# Mutating an antibody Fv against a Rhodobacterales N-acetyltransferase domain protein

A glutamate in a surface loop marks the site studied here, on an N-acetyltransferase domain-containing protein from Rhodobacterales. The same loop carries a leucine, a proline and further acidic residues, while a methionine and several basic residues lie elsewhere in the site. All structures and binding effects described below were computed, and none was measured.

Target sequence: MNNTVENIYKTPCLTIRNFADSDWKRLQGFGGKPQVARMMMSLKSPWSEQDVKIWMKRAPYCGRLGFRAGIYLGADLIGFVGIGGNPASCAYAIDPDYWGKGYASEAFHGLLSHCFKHLGLEFVEADHFTDNPASGRILQKSGFVQTGTDMGESAARLEPAPNITYRLTKSQFKAKTDEIS

Starting Fv: VH: DVQLQESGPSLVKPSQTLSLTCSVTGDSLTRKLWSWIRKFPGNRLEYMGYVFDGDITYYNPSLKSRISITRDTSKNQYYLDLNSVTTEDTATYYCANLFRSYWGQGTLVTVSA VL: DIVLTQSPATLSVTPGNSVSLSCRASQSVGRSLHWYQQKSHESPRLLIKYATTLDSGIPSRFRGRGRGTRFRLSINSVETEDFGMYFCQQSNAEPLTFGGGTKLEIK

The two are predicted to dock like this:
């Protein structure tokens, strides 16, 4: 059977895997919303079909760092995770219709665990715009430590906006995970 | 001390493609919106568009499908291609990041037979 | 597109005197209005961002005010280095647009 999509990892509620070609419409629908796109560097609002398809295919998971992948609740694409660059930087987004249910935290913790344990990640950076404090809480919950502030640019903003920058080492992640469990 | 430098031909014939290069030193292209802006005779400024990470672009609708803005992060350069030019495209062309106050010196491109 | 109308088109002044330049938007731009200076044979230079905030390194003789549709740039005690073109620019809506400019020249 060659029609089964292999999972990258699973969490209690979620499956993280590569996008299917047909996912572009669902991804456009939630990622193109201003309240999502404005919190991300590389999403547009509105987000054209051509731009979504290019974005969706740019960095598939191939067993190593440098990928974007979909977050699935059952068959439903509800968000994405990503990690890449040098130094590595990570990001996530969830469809606003699924906010407040812990899915972002669950998927993001799974991403970090997978990359630190299996893909040779030693540390990772992240940031969030100051008008998105929920992201800061998720980063801090995962053990990220603030490194500074800057003015971030976004394809969904007409002007740069203040952001907060963070870093997480493998040992910090392990220490935080041990504390929680 | 970030510096932007435009380069390319100063004369282009009608119906040809105007191609310019912006070379950036002192900062990386990554995570920043890199724009092209032109100033017509008579001092009218027009925002043309930008390129961003992931090769995301924005183009002023007034330029429609004639414009392409691209980049090469390995060379720390980004580019303007403006197709099917007419004499009305005669202008001084600037590369810029507007909000960091980075501007090139500008290059005059004349479109003439 | 949001149209920015600058007045006067030309303003002649003796150094040491003060001037005020106007920019009017065809619809509200809130505080997303910026001022640039461009001297002969130079690139534009940001002076004022968000209607009122001086950019780093800009002399305090420059002041911006306004919101919505009506904005002004004031220069106290004009210096010889201040002559040139002044443009307003809005970032409230795409496409980003510039005003037609005011030329500040020596009397």
């Amino acid at each position: 059977m060659n029609n089964t999509v292999e999972n990258i990892y699973k969490t209690p509620c979620l499956t993280i895997r590569n996008f299917a070609d047909s996912d572009w419409k669902r991804l456009q629908g939630f990622g193109g919303k201003p309240q999502v796109a404005r919190m991300m560097m590389s999403l547009k609002s509105p987000w054209s079909e051509q731009d979504v398809k290019i974005w969706m295919k740019r960095a598939p998971y191939c067993g190593r760092l440098g990928f974007r992948a979909g977050i699935y609740l059952g068959a439903d694409l509800i968000g994405f995770v990503g990690i890449g660059g040098n130094p590595a930087s990570c990001a996530y987004a969830i469809d606003p219709d699924y906010w407040g249910k812990g899915y972002a935290s669950e998927a993001f913790h799974g991403l970090l665990s997978h990359c630190f344990k299996h893909l040779g990640l030693e540390f990772v950076e992240a940031d969030h715009f100051t008008d998105n404090p929920a992201s800061g809480r998720i980063l801090q919950k995962s053990g990220f430590v603030q490194t500074g502030t800057d003015m971030g640019e976004s394809a969904a903003r007409l002007e740069p906006a203040p952001n907060i920058t963070y870093r997480l080492t493998k040992s910090q992640f392990k220490a935080k995970t041990d504390e929680i469990s | 001390d970030v510096q932007l430098q435009e380069s390319g031909p100063s004369l282009v014939k009608p119906s040809q493609t105007l191609s310019l290069t912006c070379s950036v030193t002192g900062d990386s292209l990554t995570r920043k919106l890199w724009s092209w802006i032109r100033k017509f005779p008579g001092n009218r400024l027009e925002y043309m568009g930008y390129v961003f990470d992931g090769d995301i672009t924005y183009y002023n609708p007034s330029l429609k499908s004639r414009i392409s803005i691209t980049r090469d992060t390995s060379k720390n350069q980004y580019y303007l291609d403006l197709n099917s030019v007419t004499t009305e495209d005669t202008a001084t062309y600037y590369c810029a990041n507007l909000f960091r106050s980075y501007w090139g010196q500008g290059t005059l491109v004349t479109v003439s037979a | 597109d949001i149209v920015l109308t600058q007045s006067p088109a030309t303003l002649s002044v003796t150094p040491g005197n003060s001037v005020s330049l106007s920019c009017r938007a065809s619809q509200s731009v809130g505080r997303s209005l910026h001022w640039y200076q461009q001297k002969s044979h130079e690139s534009p230079r940001l002076l004022i961002k968000y209607a009122t905030t001086l950019d780093s390194g800009i002399p305090s003789r420059f002041r911006g005010r306004g919101r919505g549709t009506r904005f002004r740039l004031s220069i106290n005690s004009v210096e010889t280095e201040d002559f040139g073109m002044y443009f307003c620019q809005q970032s409230n809506a795409e496409p980003l647009t510039f005003g037609g400019g005011t030329k500040l020249e020596i009397k």

HC and LC denote the binder's heavy and light variable domains, with residues numbered sequentially along each chain. Each step was compared with the working design, the best one found up to that point.

## Step 1: HC F99N

HC F99N gave a poorer predicted binder. In CDR-H3, Phe99 had rested against target Pro160, whereas the asparagine variant could not be placed reliably on the target. Aromatic rings stack well on proline, and a small polar amide was probably a weak substitute. Phe99 was retained.

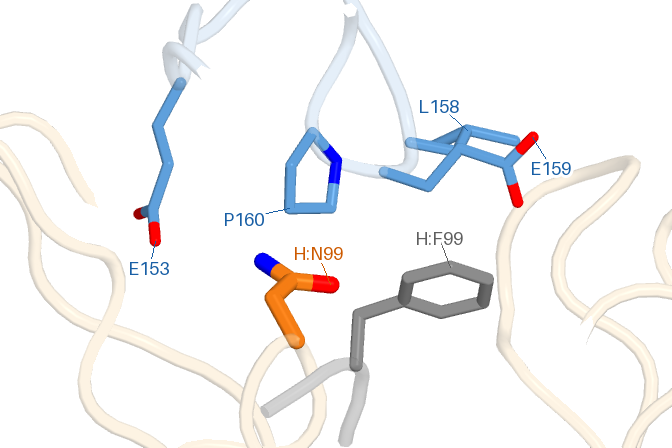
HC F99N near target Glu159 and Pro160, with the old side chain gray, the new one orange and target residues blue. Only one of the repeated predictions is pictured each time, with dashes for its possible hydrogen bonds; the text follows the consensus of the predictions, so the two can differ.

## Step 2: HC I56Y

Computed binding went down with HC I56Y. Ile56, in CDR-H2, had nestled against target Ser42, Lys44 and Ala155, bridging separate loops. With tyrosine the binding mode became uncertain. The space may suit a compact, branched side chain better than a long aromatic one, and isoleucine stayed.

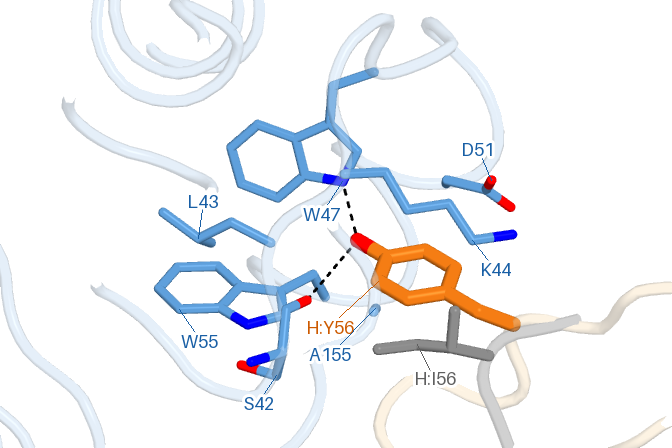
HC I56Y with target Ser42, Lys44, Trp55 and Ala155.

## Step 3: HC D53Y

HC D53Y was predicted to be tolerated, with no clear gain or loss. Aspartate and tyrosine at this CDR-H2 position both lay against target Met41. That such different side chains served about equally suggested that the contact depended little on charge or size. The working design kept Asp53.

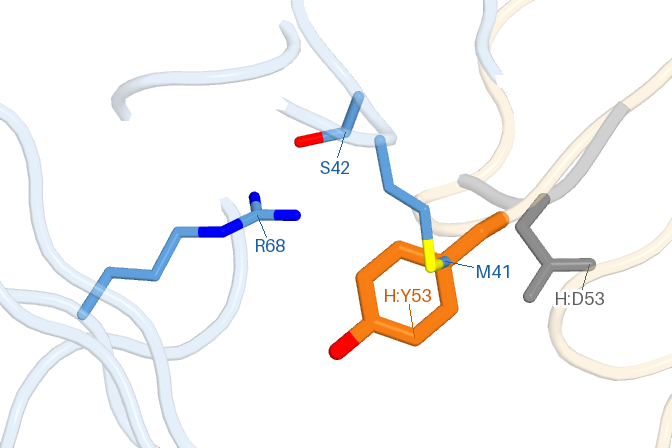
HC D53Y beside target Met41, Ser42 and Arg68.

## Step 4: HC G54D

HC G54D produced a better predicted binder. Gly54 of CDR-H2 had offered only a backbone hydrogen bond to Arg58, in a target helix. Aspartate preserved that bond, lay against Arg58, formed salt bridges with it and with Arg68 on a target strand, and hydrogen-bonded to target Ser42.

The gain probably came from placing a carboxylate in a basic patch where glycine had no side chain to offer. This variant became the working design.

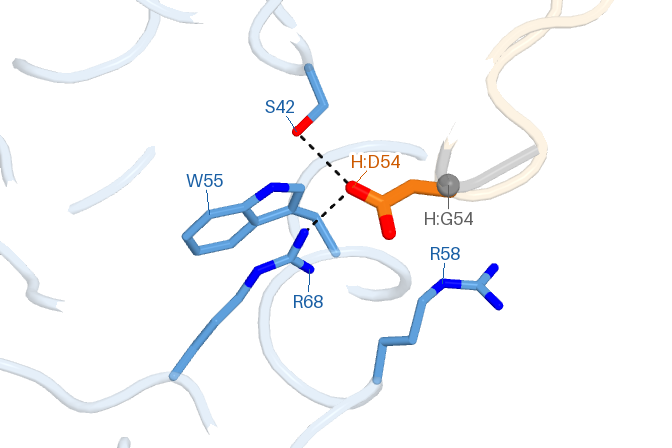
HC G54D among target Ser42, Arg58 and Arg68.

## Step 5: HC D54S and HC I56Y

Together, HC D54S and HC I56Y were predicted to be severely damaging. No dependable complex emerged to compare with the earlier contacts of these CDR-H2 residues. Serine lacked the charge that had paired Asp54 with target Arg58 and Arg68, and tyrosine at 56 had already been unfavorable alone. Both mutations may have contributed, and neither was kept.

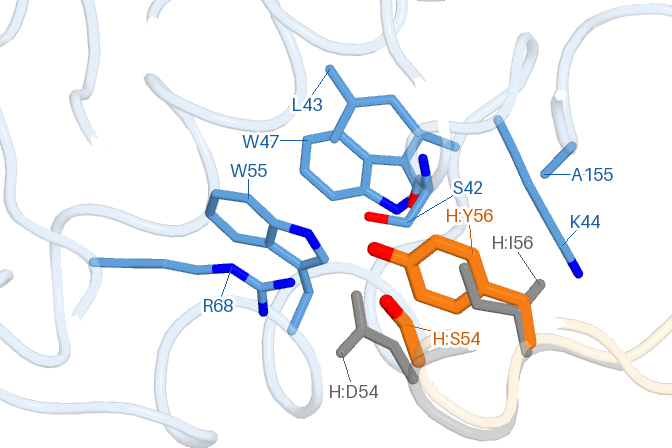
HC D54S and HC I56Y laid onto the earlier design's pose, near target Ser42, Lys44, Arg68 and Ala155.

## Step 6: HC D55I

With HC D55I, computed binding fell sharply. Asp55, next along CDR-H2, had formed a salt bridge with target Arg58, and the isoleucine variant had no trustworthy docked position. A hydrocarbon side chain cannot balance an arginine's charge, so the result suggested that Asp54 alone did not satisfy this patch. Asp55 remained.

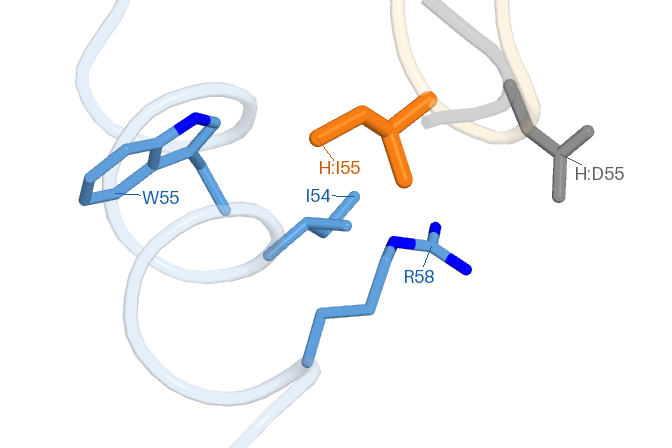
HC D55I laid onto the earlier design's pose, beside target Ile54, Trp55 and Arg58.

## Step 7: HC T57E

The HC T57E variant was a poorer predicted binder and was set aside. Threonine and glutamate at this CDR-H2 position both hydrogen-bonded to target Lys44 through the backbone. The new carboxylate made no salt bridge with the lysine, so a nearby opposite charge brought no evident benefit. The contacts did not explain the decline.

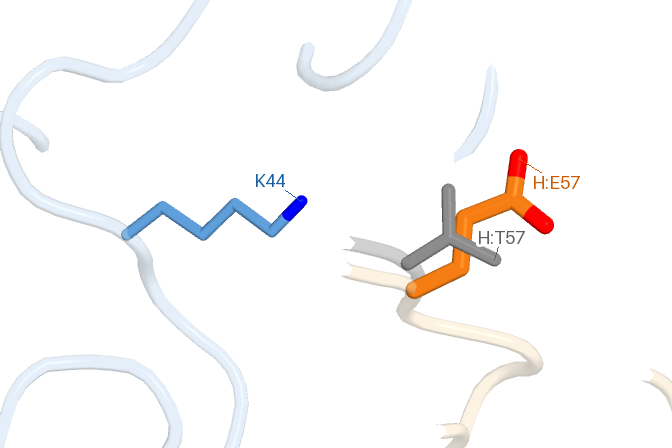
HC T57E next to target Lys44.

## Step 8: HC Y50F and LC Y50W

Pairing HC Y50F with LC Y50W left computed binding essentially unchanged. HC Tyr50, in CDR-H2, had only brushed target Lys44 and Ala155, and phenylalanine brushed Ala155 alone. In CDR-L2, LC Tyr50 had leaned on target Glu159, whereas tryptophan hydrogen-bonded to it, presumably through the indole NH. HC Leu33 also gained contact with target Glu153.

These aromatic exchanges may each have been minor, or they may have offset one another. Both tyrosines were retained.

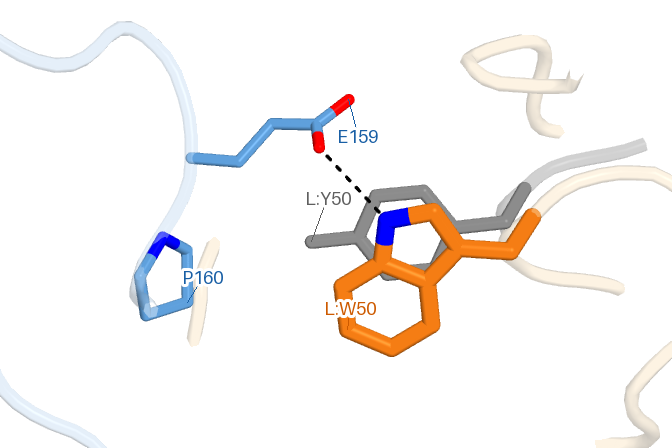
LC Y50W with target Glu159 and Pro160.

## Step 9: HC N97Y and LC E94L

HC N97Y combined with LC E94L yielded a much better predicted binder. Asn97 of CDR-H3, hydrogen-bonded to target Glu153 in the starting model, only grazed it in the working design. Tyrosine both hydrogen-bonded to the glutamate and lay against it. In CDR-L3, leucine took over the contact of Glu94 with target Leu158. Meanwhile, Glu153 lost its contact with HC Lys32 and its salt bridge with HC Arg100.

Tyrosine's longer reach and a nonpolar partner for Leu158 were both plausible benefits, although their shares could not be separated. Both mutations entered the working design.

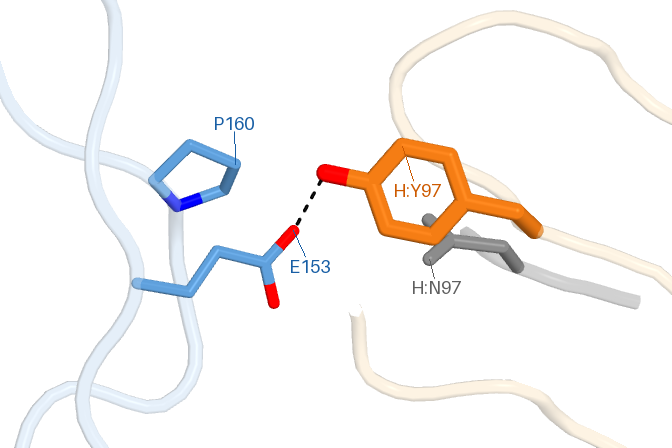
HC N97Y with target Glu153 and Pro160.

## Step 10: HC L33N and LC A93V

Computed binding dropped steeply when HC L33N and LC A93V were introduced. Leu33, in CDR-H1, had made a backbone hydrogen bond to target Glu153 and a side-chain contact with target Leu158, which Ala93 of CDR-L3 only skimmed. The variant's placement was unresolved. Asparagine may have been too short to occupy the leucine's space, or valine may have crowded its surroundings. The pair was discarded.

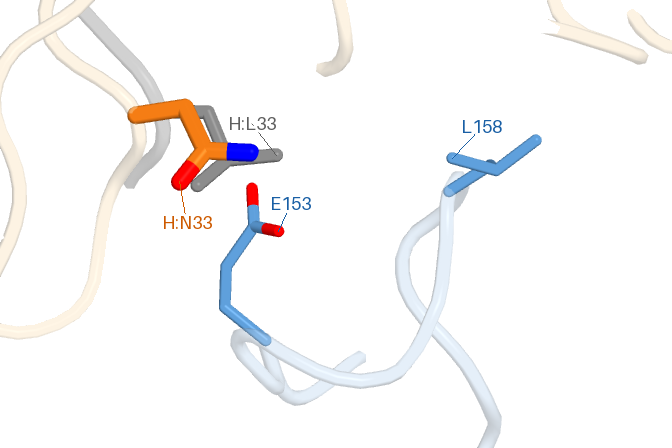
HC L33N near target Glu153 and Leu158.

## Step 11: HC F52Y

HC F52Y was predicted to be highly damaging. The Phe52 ring in CDR-H2 had been seated among target Met41, Glu153, Ser154 and Ala155, and the tyrosine variant gave no convincing binding mode. Since the two residues differ only by a hydroxyl, the site probably lacked either room or a hydrogen-bond partner for that group. Phenylalanine was kept.

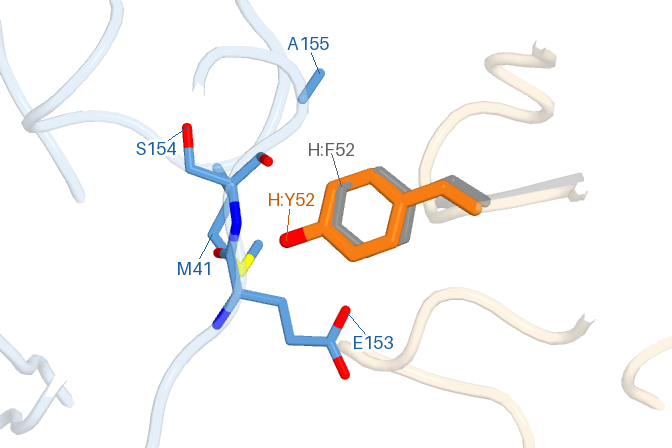
HC F52Y among target Met41, Glu153, Ser154 and Ala155.

## Step 12: HC D54G

Under the reversion HC D54G, computed binding went down. Aspartate had hydrogen-bonded to target Ser42 and formed salt bridges with target Arg58 and Arg68, whereas glycine made only a glancing contact with Arg58. This mirrored step 4 in a later background and supported the value of the carboxylate, which stayed in place.

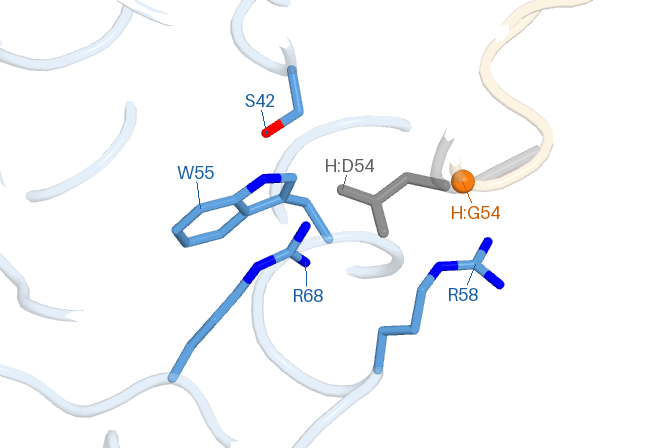
HC D54G with target Ser42, Arg58 and Arg68.

## Step 13: HC Y97L and LC A93G

HC Y97L with LC A93G made a poorer predicted binder. Leucine had no persistent target contact, forfeiting the hydrogen bond and close fit of Tyr97 with target Glu153. Glycine, like alanine, remained at the fringe of target Leu158. HC Lys32 and HC Arg100 returned to Glu153, and Arg100 also hydrogen-bonded to the backbone of target Met151.

These recovered contacts apparently did not compensate. Loss of the tyrosine was the likelier cause, though a more flexible CDR-L3 could have contributed. Neither mutation was adopted.

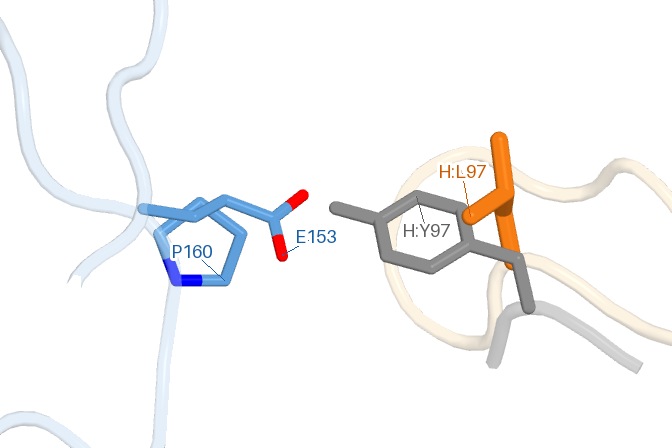
HC Y97L near target Glu153 and Pro160.

## Step 14: LC L96Q

LC L96Q was predicted to be damaging. Leu96 of CDR-L3 had sat against target Leu158, but glutamine held no lasting contact with the target. Elsewhere, HC Leu33 gained contact with target Glu153 and HC Ile56 lost touch with target Lys44. A polar amide seemed a poor partner for Leu158, and the leucine remained.

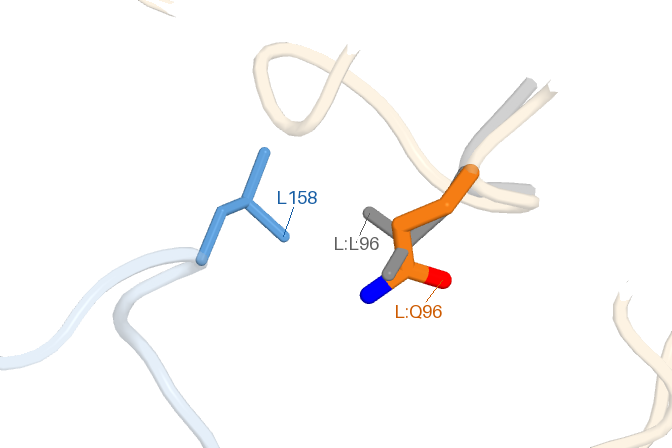
LC L96Q beside target Leu158.

## Step 15: LC L96T

LC L96T gave a much poorer predicted binder. The leucine that had met target Leu158 was replaced by a shorter, hydroxyl-bearing residue, and the complex could not be modelled with certainty. Taken with the glutamine result, this suggested a need for nonpolar bulk at the position. Leu96 was again retained.

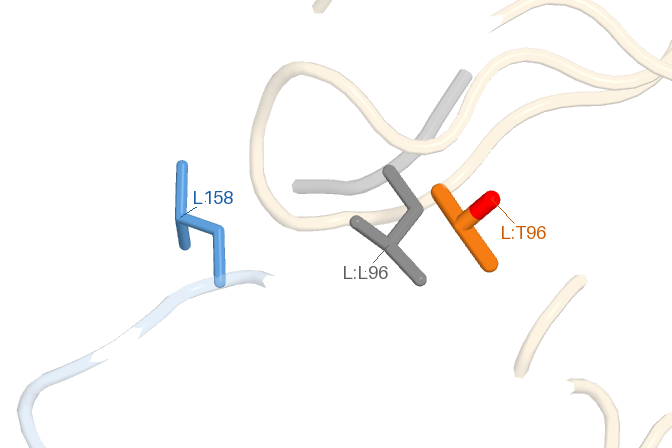
LC L96T beside target Leu158.

## Step 16: HC L33K

Computed binding rose markedly with HC L33K. Lysine kept the backbone hydrogen bond from this CDR-H1 position to target Glu153. It gave up the leucine's contact with target Leu158, lay along Glu153 instead, and hydrogen-bonded to the backbone of target Ser154 and Arg157. HC Arg100 gained a salt bridge with target Asp150, while HC Thr57 lost its backbone bond to target Lys44.

Lysine was probably long enough to bring its ammonium group to the loop's backbone carbonyls, which leucine could not bond with and the asparagine of step 10 may not have reached. The mutation was kept.

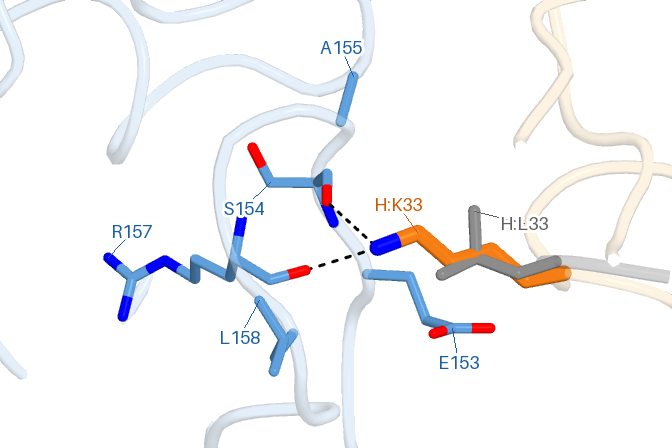
HC L33K with target Glu153, Ser154, Arg157 and Leu158.

## The final design

The variant from step 16 was the best overall. It carried HC L33K, HC G54D, HC N97Y and LC E94L, had a confidently modelled interface, and was a far better predicted binder than the starting Fv.

Final Fv: VH: DVQLQESGPSLVKPSQTLSLTCSVTGDSLTRKKWSWIRKFPGNRLEYMGYVFDDDITYYNPSLKSRISITRDTSKNQYYLDLNSVTTEDTATYYCAYLFRSYWGQGTLVTVSA VL: DIVLTQSPATLSVTPGNSVSLSCRASQSVGRSLHWYQQKSHESPRLLIKYATTLDSGIPSRFRGRGRGTRFRLSINSVETEDFGMYFCQQSNALPLTFGGGTKLEIK

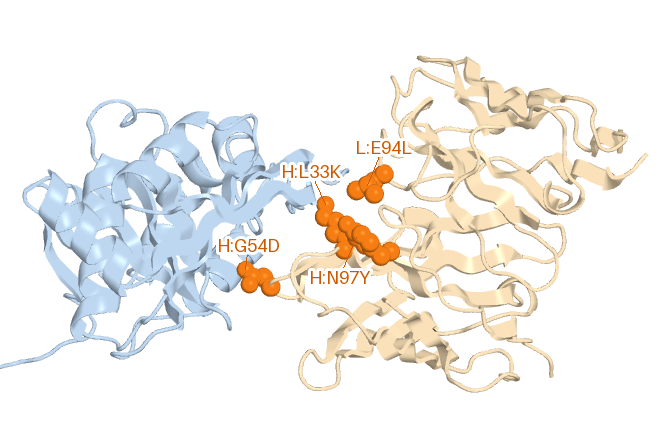
The final complex, with the target pale blue, the binder pale orange and side chains that differ from the start shown as orange spheres.

## What the predictions favored

At the loop bearing target Glu153, the predictions favored long hydrogen-bond donors: HC Lys33 for the backbone and HC Tyr97 for the glutamate itself, the latter tested only in paired mutations. Nonpolar surfaces called for nonpolar partners, with HC Phe52 between target Met41 and Ala155, HC Ile56 beside it, and HC Phe99 on target Pro160. Target Leu158 was best served by LC Leu96 and probably LC Leu94.

The basic patch of target Arg58 and Arg68 favored aspartates at HC 54 and 55, although framework HC Arg71 left a like charge near Arg58. Other modelled contacts were never varied, including HC Arg31 with target Met41, Ser89 and Asp127, and LC Ser32 and Ser91 with target Glu159.

Computed binding tolerated tyrosine at HC 53 and the paired aromatic exchanges at HC 50 and LC 50. The changes to avoid, by these predictions, were tyrosine at HC 52 or 56, glutamate at HC 57, polar replacements at HC 99 or LC 96, and removal of either carboxylate facing target Arg58.